The target is a MIP18 family-like domain-containing protein from Chloroflexota.

Target sequence: MTENTEDVVLEALRGVIDPEIGLNVVELGLIRDLEVENGHTKITMILTTPFCPYGPAMIEQVRRTADEASGGTTEVEIGTELWDPSMMEEGAGGDWGLF

Starting nanobody, numbered sequentially along the chain: EVQLVESGGGLVQPGGSLRLSCAASGFTVSSRPMSWVRQAPGKGLEWIGRIDIVGKTAYNPSLKSLVTISRDNSKNTLYLQMNSLRAEDTATYYCARHAMGGGGVEDDDLSALDYWGQGTTVTVSS

The predicted pose of the binder on its target:
């Protein structure tokens, strides 16, 4: 049961799109870690740029999406890592890649 | 309860290869960055490498050509493939989980590891 809940949340987060890039937050590598414990999800997330105007909306969408996937509550913390295209999942962005 | 159990260690001849396993329980191995670390007898800890939640790896530059980290999410298991082993690779090998909150992408950060396995011993001997 618990071993699959984190996977369920991660897969659901693929539905959250960064509107500047057009790729989902998981394939961009914006989700840095995640834990589900006793119905509560903790997520560490970063943004592609520290001044992203869509940041607050994406954070809220991540929180809501995780709530729906887990059936519980979620907190999203902004990590301190600087995003870099090498963090992207292999094959993200199709043939052209971002780097 | 979080547990990490390494296995696959043993005696191997120089030039040989070995794959170590780290079975995780109490969490999903793909939800956290994971690292391999080793300790040779009488020496300090040496970070080997890390795999993040999307499968991207980073390695200690001195070991990069000798090791490969991979993961099988269906078995909740992390692997370390080691090739061209030398006597100096004799060590106890540990898998460890990164604490929540992220960390450096390319540098080792042993202080960021919150749970460690008990280790599996590899001996490279002619």

Nothing here has been measured: the structures and the effects on binding are all computed predictions.

The first candidate, I53Q/G104H, scores far below the starting design. In the starting complex, Ile53 in the binder's CDR2 rests against the target's Ile31 and Arg32, while Gly104 in CDR3 only grazes the target's Glu81. The variant cannot be placed reliably, so its contacts are unknown. A polar amide may be a poor replacement for a hydrocarbon side chain at 53, but the two substitutions cannot be separated.

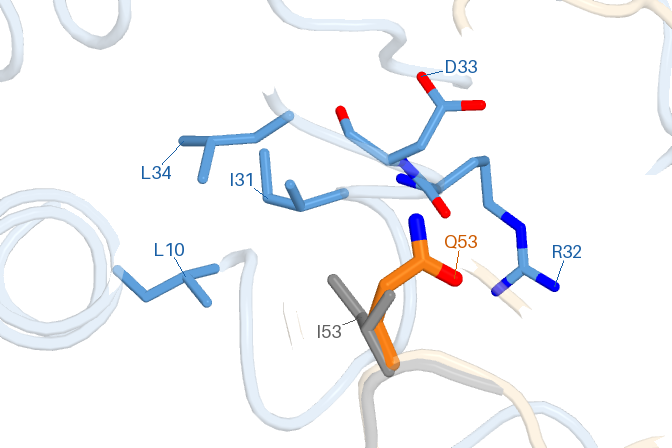
I53Q overlaid on the earlier pose, with the old side chain in gray, the new one in orange, and target residues including Leu10, Ile31 and Arg32 in blue. Throughout, dashed lines are the polar contacts of just the one model drawn; the description keeps to bonds found in a majority of the models.

With S30R/S31A in CDR1, computed binding goes up sharply. Ser30 offers one hydrogen bond to the target's Asp7, whereas Arg30 forms salt bridges with Asp7 and Glu11 and lies against Leu10 on the same helix. A long, positive side chain seems to suit this acidic surface, even with the target's Arg14 nearby. Ala31 gives up the serine's side-chain hydrogen bonds to the target's Glu6 and Leu34, but keeps the packing and the backbone-to-backbone hydrogen bond with Leu34. The binder's Arg32 also gains a salt bridge to the target's Glu35. Both substitutions are carried forward in what is now the current lead.

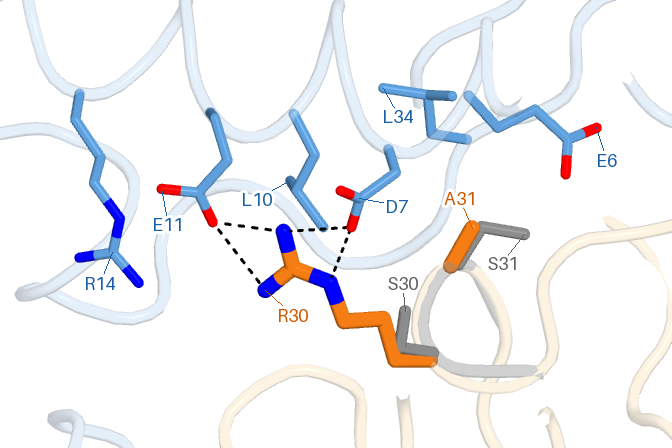
S30R/S31A with the target's Glu6, Asp7, Leu10, Glu11, Arg14 and Leu34.

I53L is predicted to be advantageous and joins the current lead. Isoleucine here touches the target's Leu10, Ile31 and Arg32, and leucine keeps these while reaching Asp33 as well. The two side chains are alike in size and hydrophobicity, so the gain probably comes from shape, with the branch moved one carbon farther from the backbone.

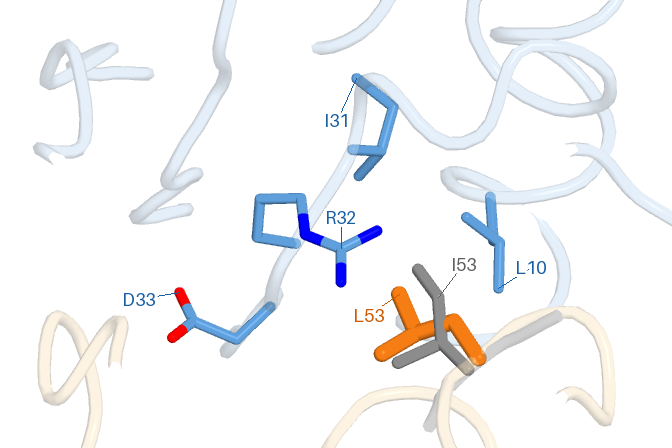
I53L among the target's Leu10, Ile31, Arg32 and Asp33.

R30L comes out far behind the current lead in the prediction. The binder's Leu30 still leans on the target's Leu10, but the salt bridges to Asp7 and Glu11 are gone. Hydrophobic contact alone apparently cannot replace what the arginine's charge provides.

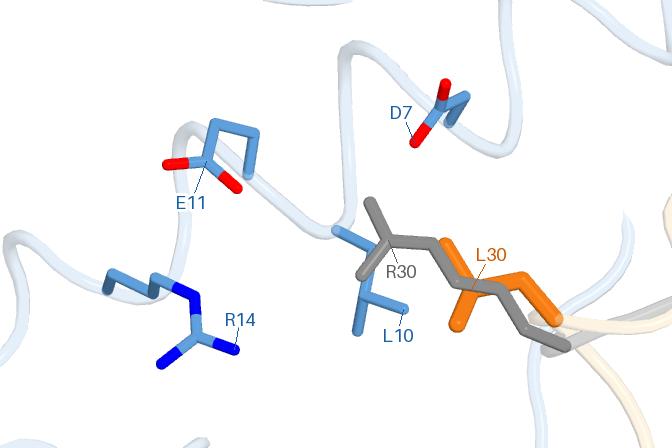
R30L facing the target's Asp7, Leu10, Glu11 and Arg14.

For L53Q/G104N, computed binding goes down steeply. Gln53 makes a hydrogen bond to the backbone of the target's Ile31 and stays against Ile31 and Arg32, but loses Leu10 and Asp33. Asn104 finds new hydrogen bonds to the target's Thr80. Meanwhile Lys56 in CDR2 touches the target's Ser86 and loses both its hydrogen bond to the Met88 backbone and its salt bridge to Glu90. The new polar contacts seem not to repay these losses, though neither substitution can be blamed alone.

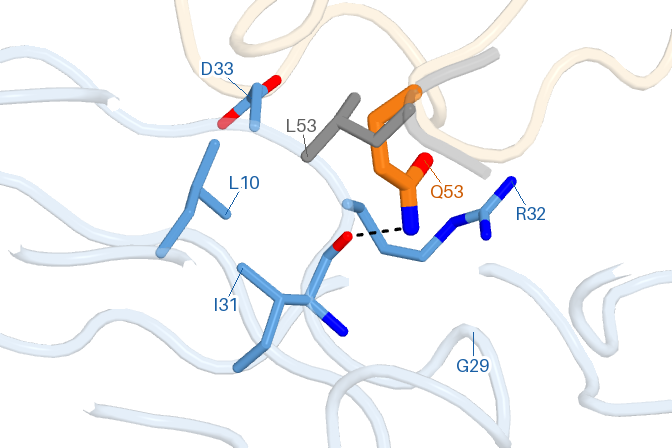
L53Q with the target's Leu10, Gly29, Ile31, Arg32 and Asp33.

The L53M candidate scores below the current lead. Methionine keeps contact with the target's Leu10, Ile31 and Asp33 but not with its Arg32, and the binder's Lys56 again loses its polar links to Met88 and Glu90. Hydrophobicity is evidently only part of the requirement at 53, where compact, branched leucine may fit better than a flexible, unbranched chain.

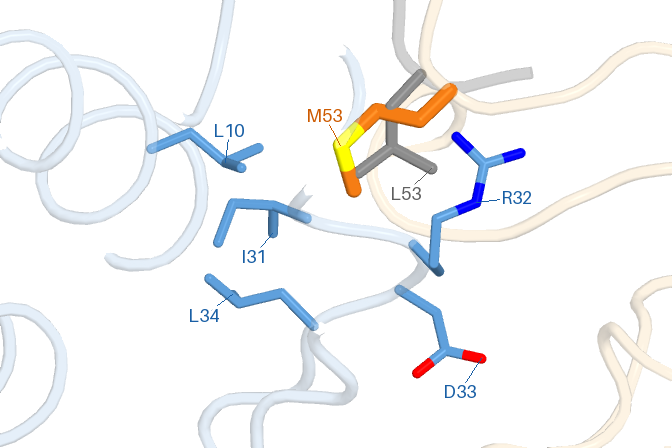
L53M beside the target's Leu10 and the stretch from Ile31 to Leu34.

R32I, in the binder's CDR1, is predicted to be severely damaging, and no trustworthy bound arrangement emerges. The contacts do little to explain this, because in the current lead this arginine only brushes the target's Asp33, Leu34 and Glu35. It does pair with Glu35 in the S30R/S31A model, so its charge may matter near these acidic residues, or it may help shape the binder's loops.

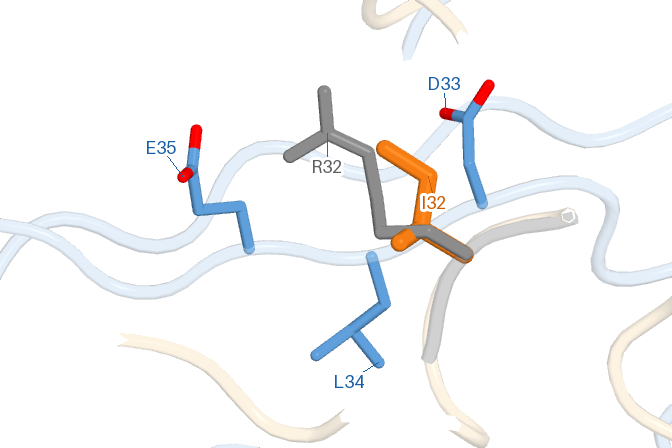
The binder's R32I next to the target's Asp33, Leu34 and Glu35.

R32S/K56R falls far behind in the prediction, again without a dependable model of the complex. Serine removes the positive charge near the target's Asp33 and Glu35. Arginine at 56 preserves a charge but changes its geometry, where lysine bonds to the target's Met88 backbone, lies along Glu89 and pairs with Glu90. Given R32I, the change at 32 could be enough to explain the result, which leaves the effect of K56R open.

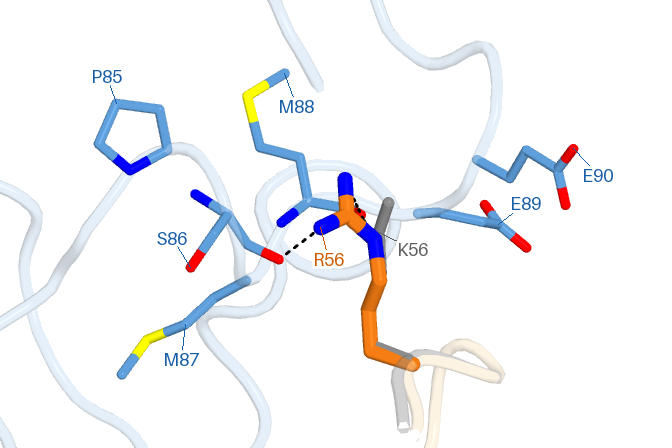
K56R alongside the target segment from Pro85 to Glu90.

F27R/R30P sends computed binding far down, and the binder's placement becomes uncertain. Phe27 in CDR1 has only marginal contact with the target's Glu3 and Glu6, while Arg30 supplies the salt bridges to Asp7 and Glu11. Proline cannot make those bridges and restricts the backbone, and arginine at 27 replaces a ring that often supports CDR1 from within. Either change could be costly.

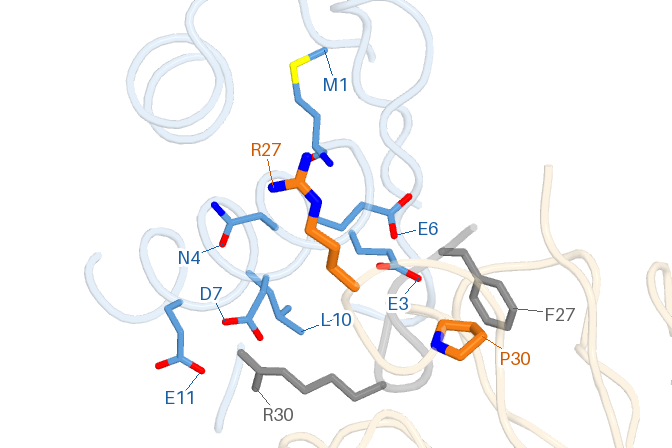
F27R/R30P superimposed on the earlier pose, near the target's Glu3, Glu6, Asp7, Leu10 and Glu11.

R30S, which restores the starting residue, scores far below the current lead. Ser30 makes no salt bridges and scarcely reaches the target's Leu10, and the binder's Leu53 slips away from Leu10 too. Since Ala31 is still present, this suggests that arginine accounts for much of the gain from S30R/S31A.

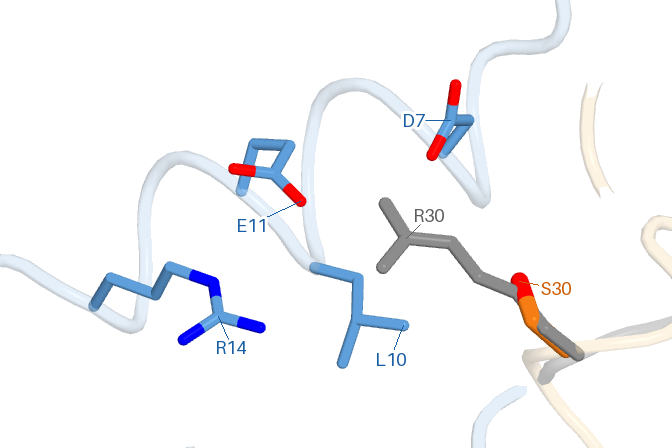
R30S opposite the target's Asp7, Leu10, Glu11 and Arg14.

The pair F27H/L53D is predicted to be very damaging and yields no reliable complex. Aspartate would put a negative charge where leucine meets the target's Leu10 and Ile31, close to the equally negative Asp33. That is a plausible penalty, although the more polar ring at binder position 27 may contribute as well.

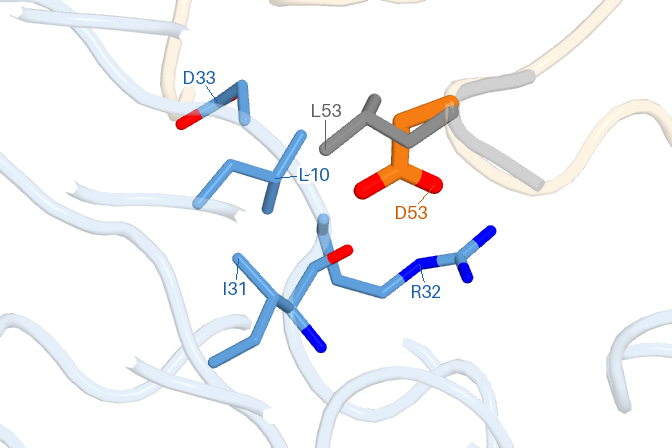
L53D laid onto the earlier pose, with the target's Leu10, Ile31, Arg32 and Asp33.

With R32Y in the binder, computed binding drops a long way, and there is no credible pose to inspect. Tyrosine offers bulk and a hydrogen-bonding group in place of the arginine's light contact with the target's Asp33, Leu34 and Glu35. Like isoleucine, it lacks a positive charge, which fits an electrostatic role for this position without proving one.

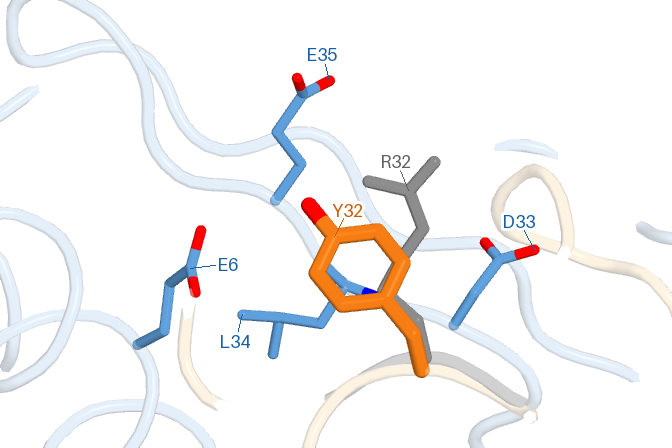
R32Y overlaid on the earlier pose, near the target's Glu6, Asp33, Leu34 and Glu35.

G101L, in CDR3, comes out far behind in the prediction. Leu101 retains the glycine's backbone hydrogen bond to the target's Asp33 and adds one to Thr44. Elsewhere the binder's Gly104 gains a bond to the target's Thr80, and Leu53 loses touch with the target's Leu10. These contacts do not account for so large a fall; perhaps the loop needs a conformation that glycine adopts more easily.

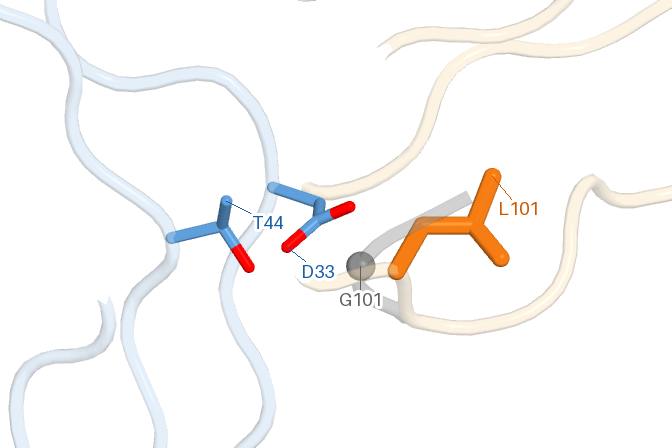
G101L with the target's Asp33 and Thr44.

R32H/L53G scores far below the current lead, with the docking left unresolved. Glycine removes the whole side chain that fits against the target's Leu10, Ile31, Arg32 and Asp33. Histidine at binder position 32 is shorter than arginine and mostly neutral. Both positions are sensitive to single substitutions, so both may share in the loss.

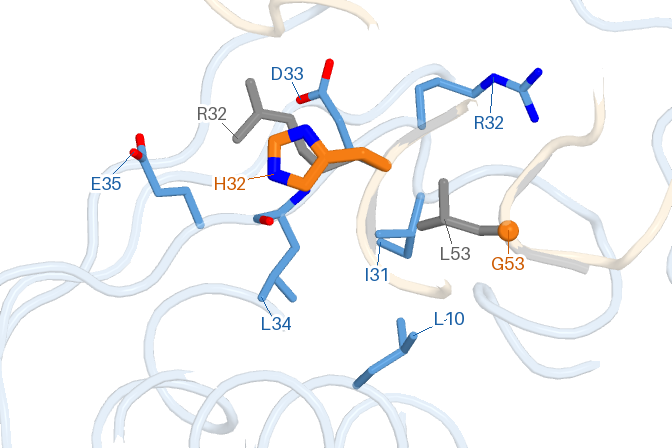
R32H/L53G placed on the earlier pose, with the target's Leu10 and Ile31 through Glu35.

G103N is predicted to be tolerated, leaving computed binding about the same. Gly103 in CDR3 hardly meets the target's Glu81, and asparagine settles against it more fully. There seems to be room for a side chain here but little to gain from this one, and the current lead keeps glycine.

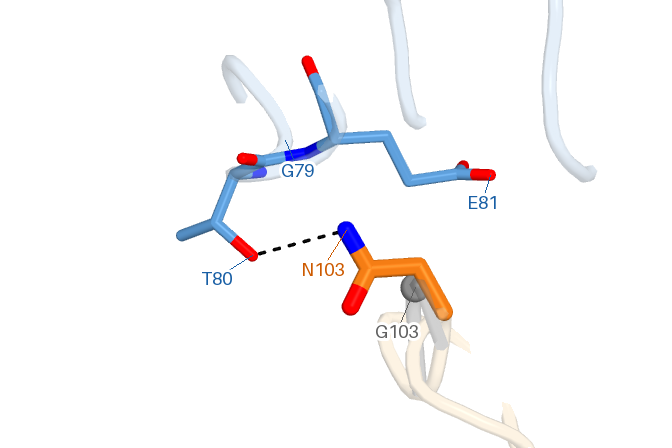
G103N beside the target's Gly79, Thr80 and Glu81.

F27L lowers computed binding by a wide margin. Neither residue has much direct contact: phenylalanine skims the target's Glu3 and Glu6, and leucine only Glu3. The neighbouring Thr28, however, loses its backbone hydrogen bond to Glu6, while the binder's Lys56 gains contact with the target's Met88. The aromatic ring may therefore act indirectly, by holding CDR1 in shape.

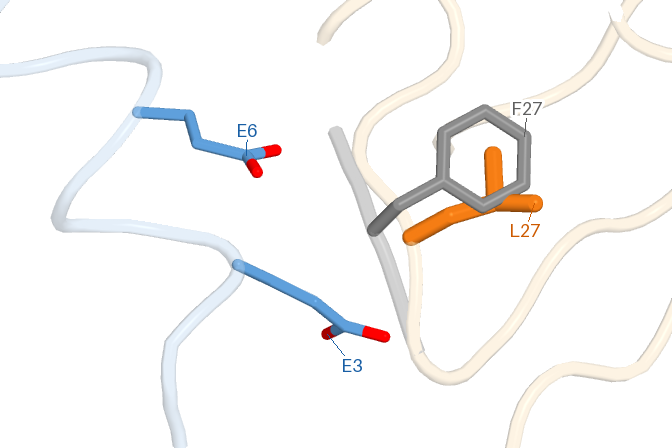
F27L near the target's Glu3 and Glu6.

V54W, in CDR2, is predicted to be highly damaging. Valine sits against the target's Val26 and Glu89, and the tryptophan variant has no convincing bound position. The simplest reading is that an indole ring is too large for this space.

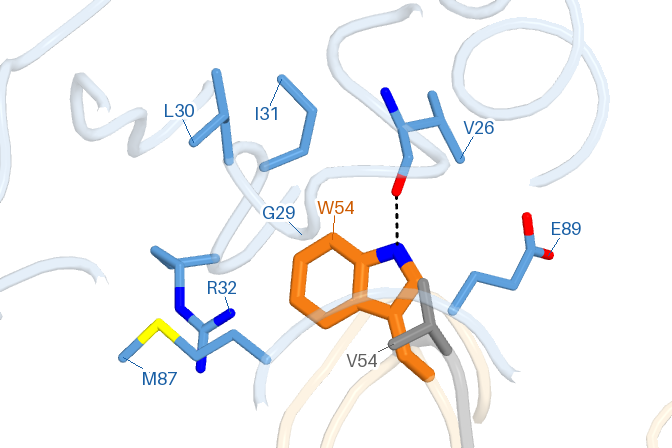
V54W among target residues including Val26, Ile31, Met87 and Glu89.

T28S comes out ahead in the prediction and is carried forward. Thr28 in CDR1 hydrogen-bonds to the target's Glu6 and to the backbone of Glu3. Serine keeps the contact with Glu3 and the bond from its own backbone to Glu6, but its side chain now bonds to Asp7. The binder's Arg30 gains packing against Asp7, while Leu53 loses its contact with the target's Leu10, which thus appears dispensable. Removing the methyl group may free the hydroxyl to take a more favorable direction.

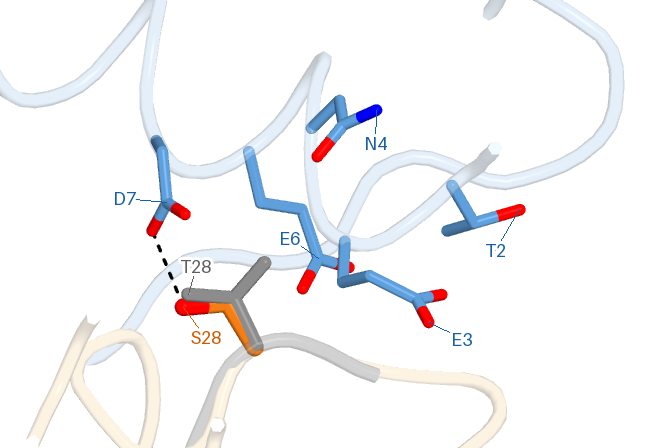
T28S with the target's Thr2, Glu3, Asn4, Glu6 and Asp7.

The best design overall carries T28S/S30R/S31A/I53L. Its predicted binding is far above that of the starting design, and its interface is modelled with confidence.

Final sequence: EVQLVESGGGLVQPGGSLRLSCAASGFSVRARPMSWVRQAPGKGLEWIGRIDLVGKTAYNPSLKSLVTISRDNSKNTLYLQMNSLRAEDTATYYCARHAMGGGGVEDDDLSALDYWGQGTTVTVSS

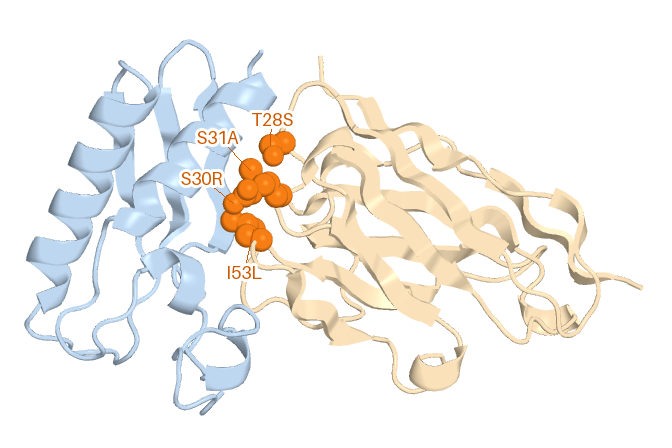
The whole final complex, with the target in pale blue, the binder in pale orange and the side chains that differ from the start as orange spheres.

Against this target, the predictions favor a CDR1 that complements an acidic helix and the nearby strand. Binder position 30 does best with arginine, which in the final model pairs with the target's Glu11 and lies against Asp7 and Leu10. A small hydroxyl side chain suits 28, and alanine is sufficient at 31, where the backbone bonds to the target's Leu34. Arginine at 32, pairing with the target's Glu35, and phenylalanine at 27 are both worth keeping, even when a model shows them making little contact.

In CDR2, the predictions favor branched hydrophobic side chains of modest size: leucine at 53, against the target's Ile31, Arg32 and Asp33, and valine at 54. On either side, the binder's Asp52 and Lys56 form salt bridges with the target's Arg32 and Glu90, and in CDR3 Met100 covers the target's Asp33, Leu34, Glu35 and Lys42, although no candidate tests these three binder residues individually. Glycine is preferred to leucine at 101, while 103 accepts asparagine. The changes to avoid are removing the positive charge at 30 or 32, losing the ring at 27, adding bulk at 54 or 101 and, on the weaker evidence of paired substitutions, putting a polar residue or glycine at 53.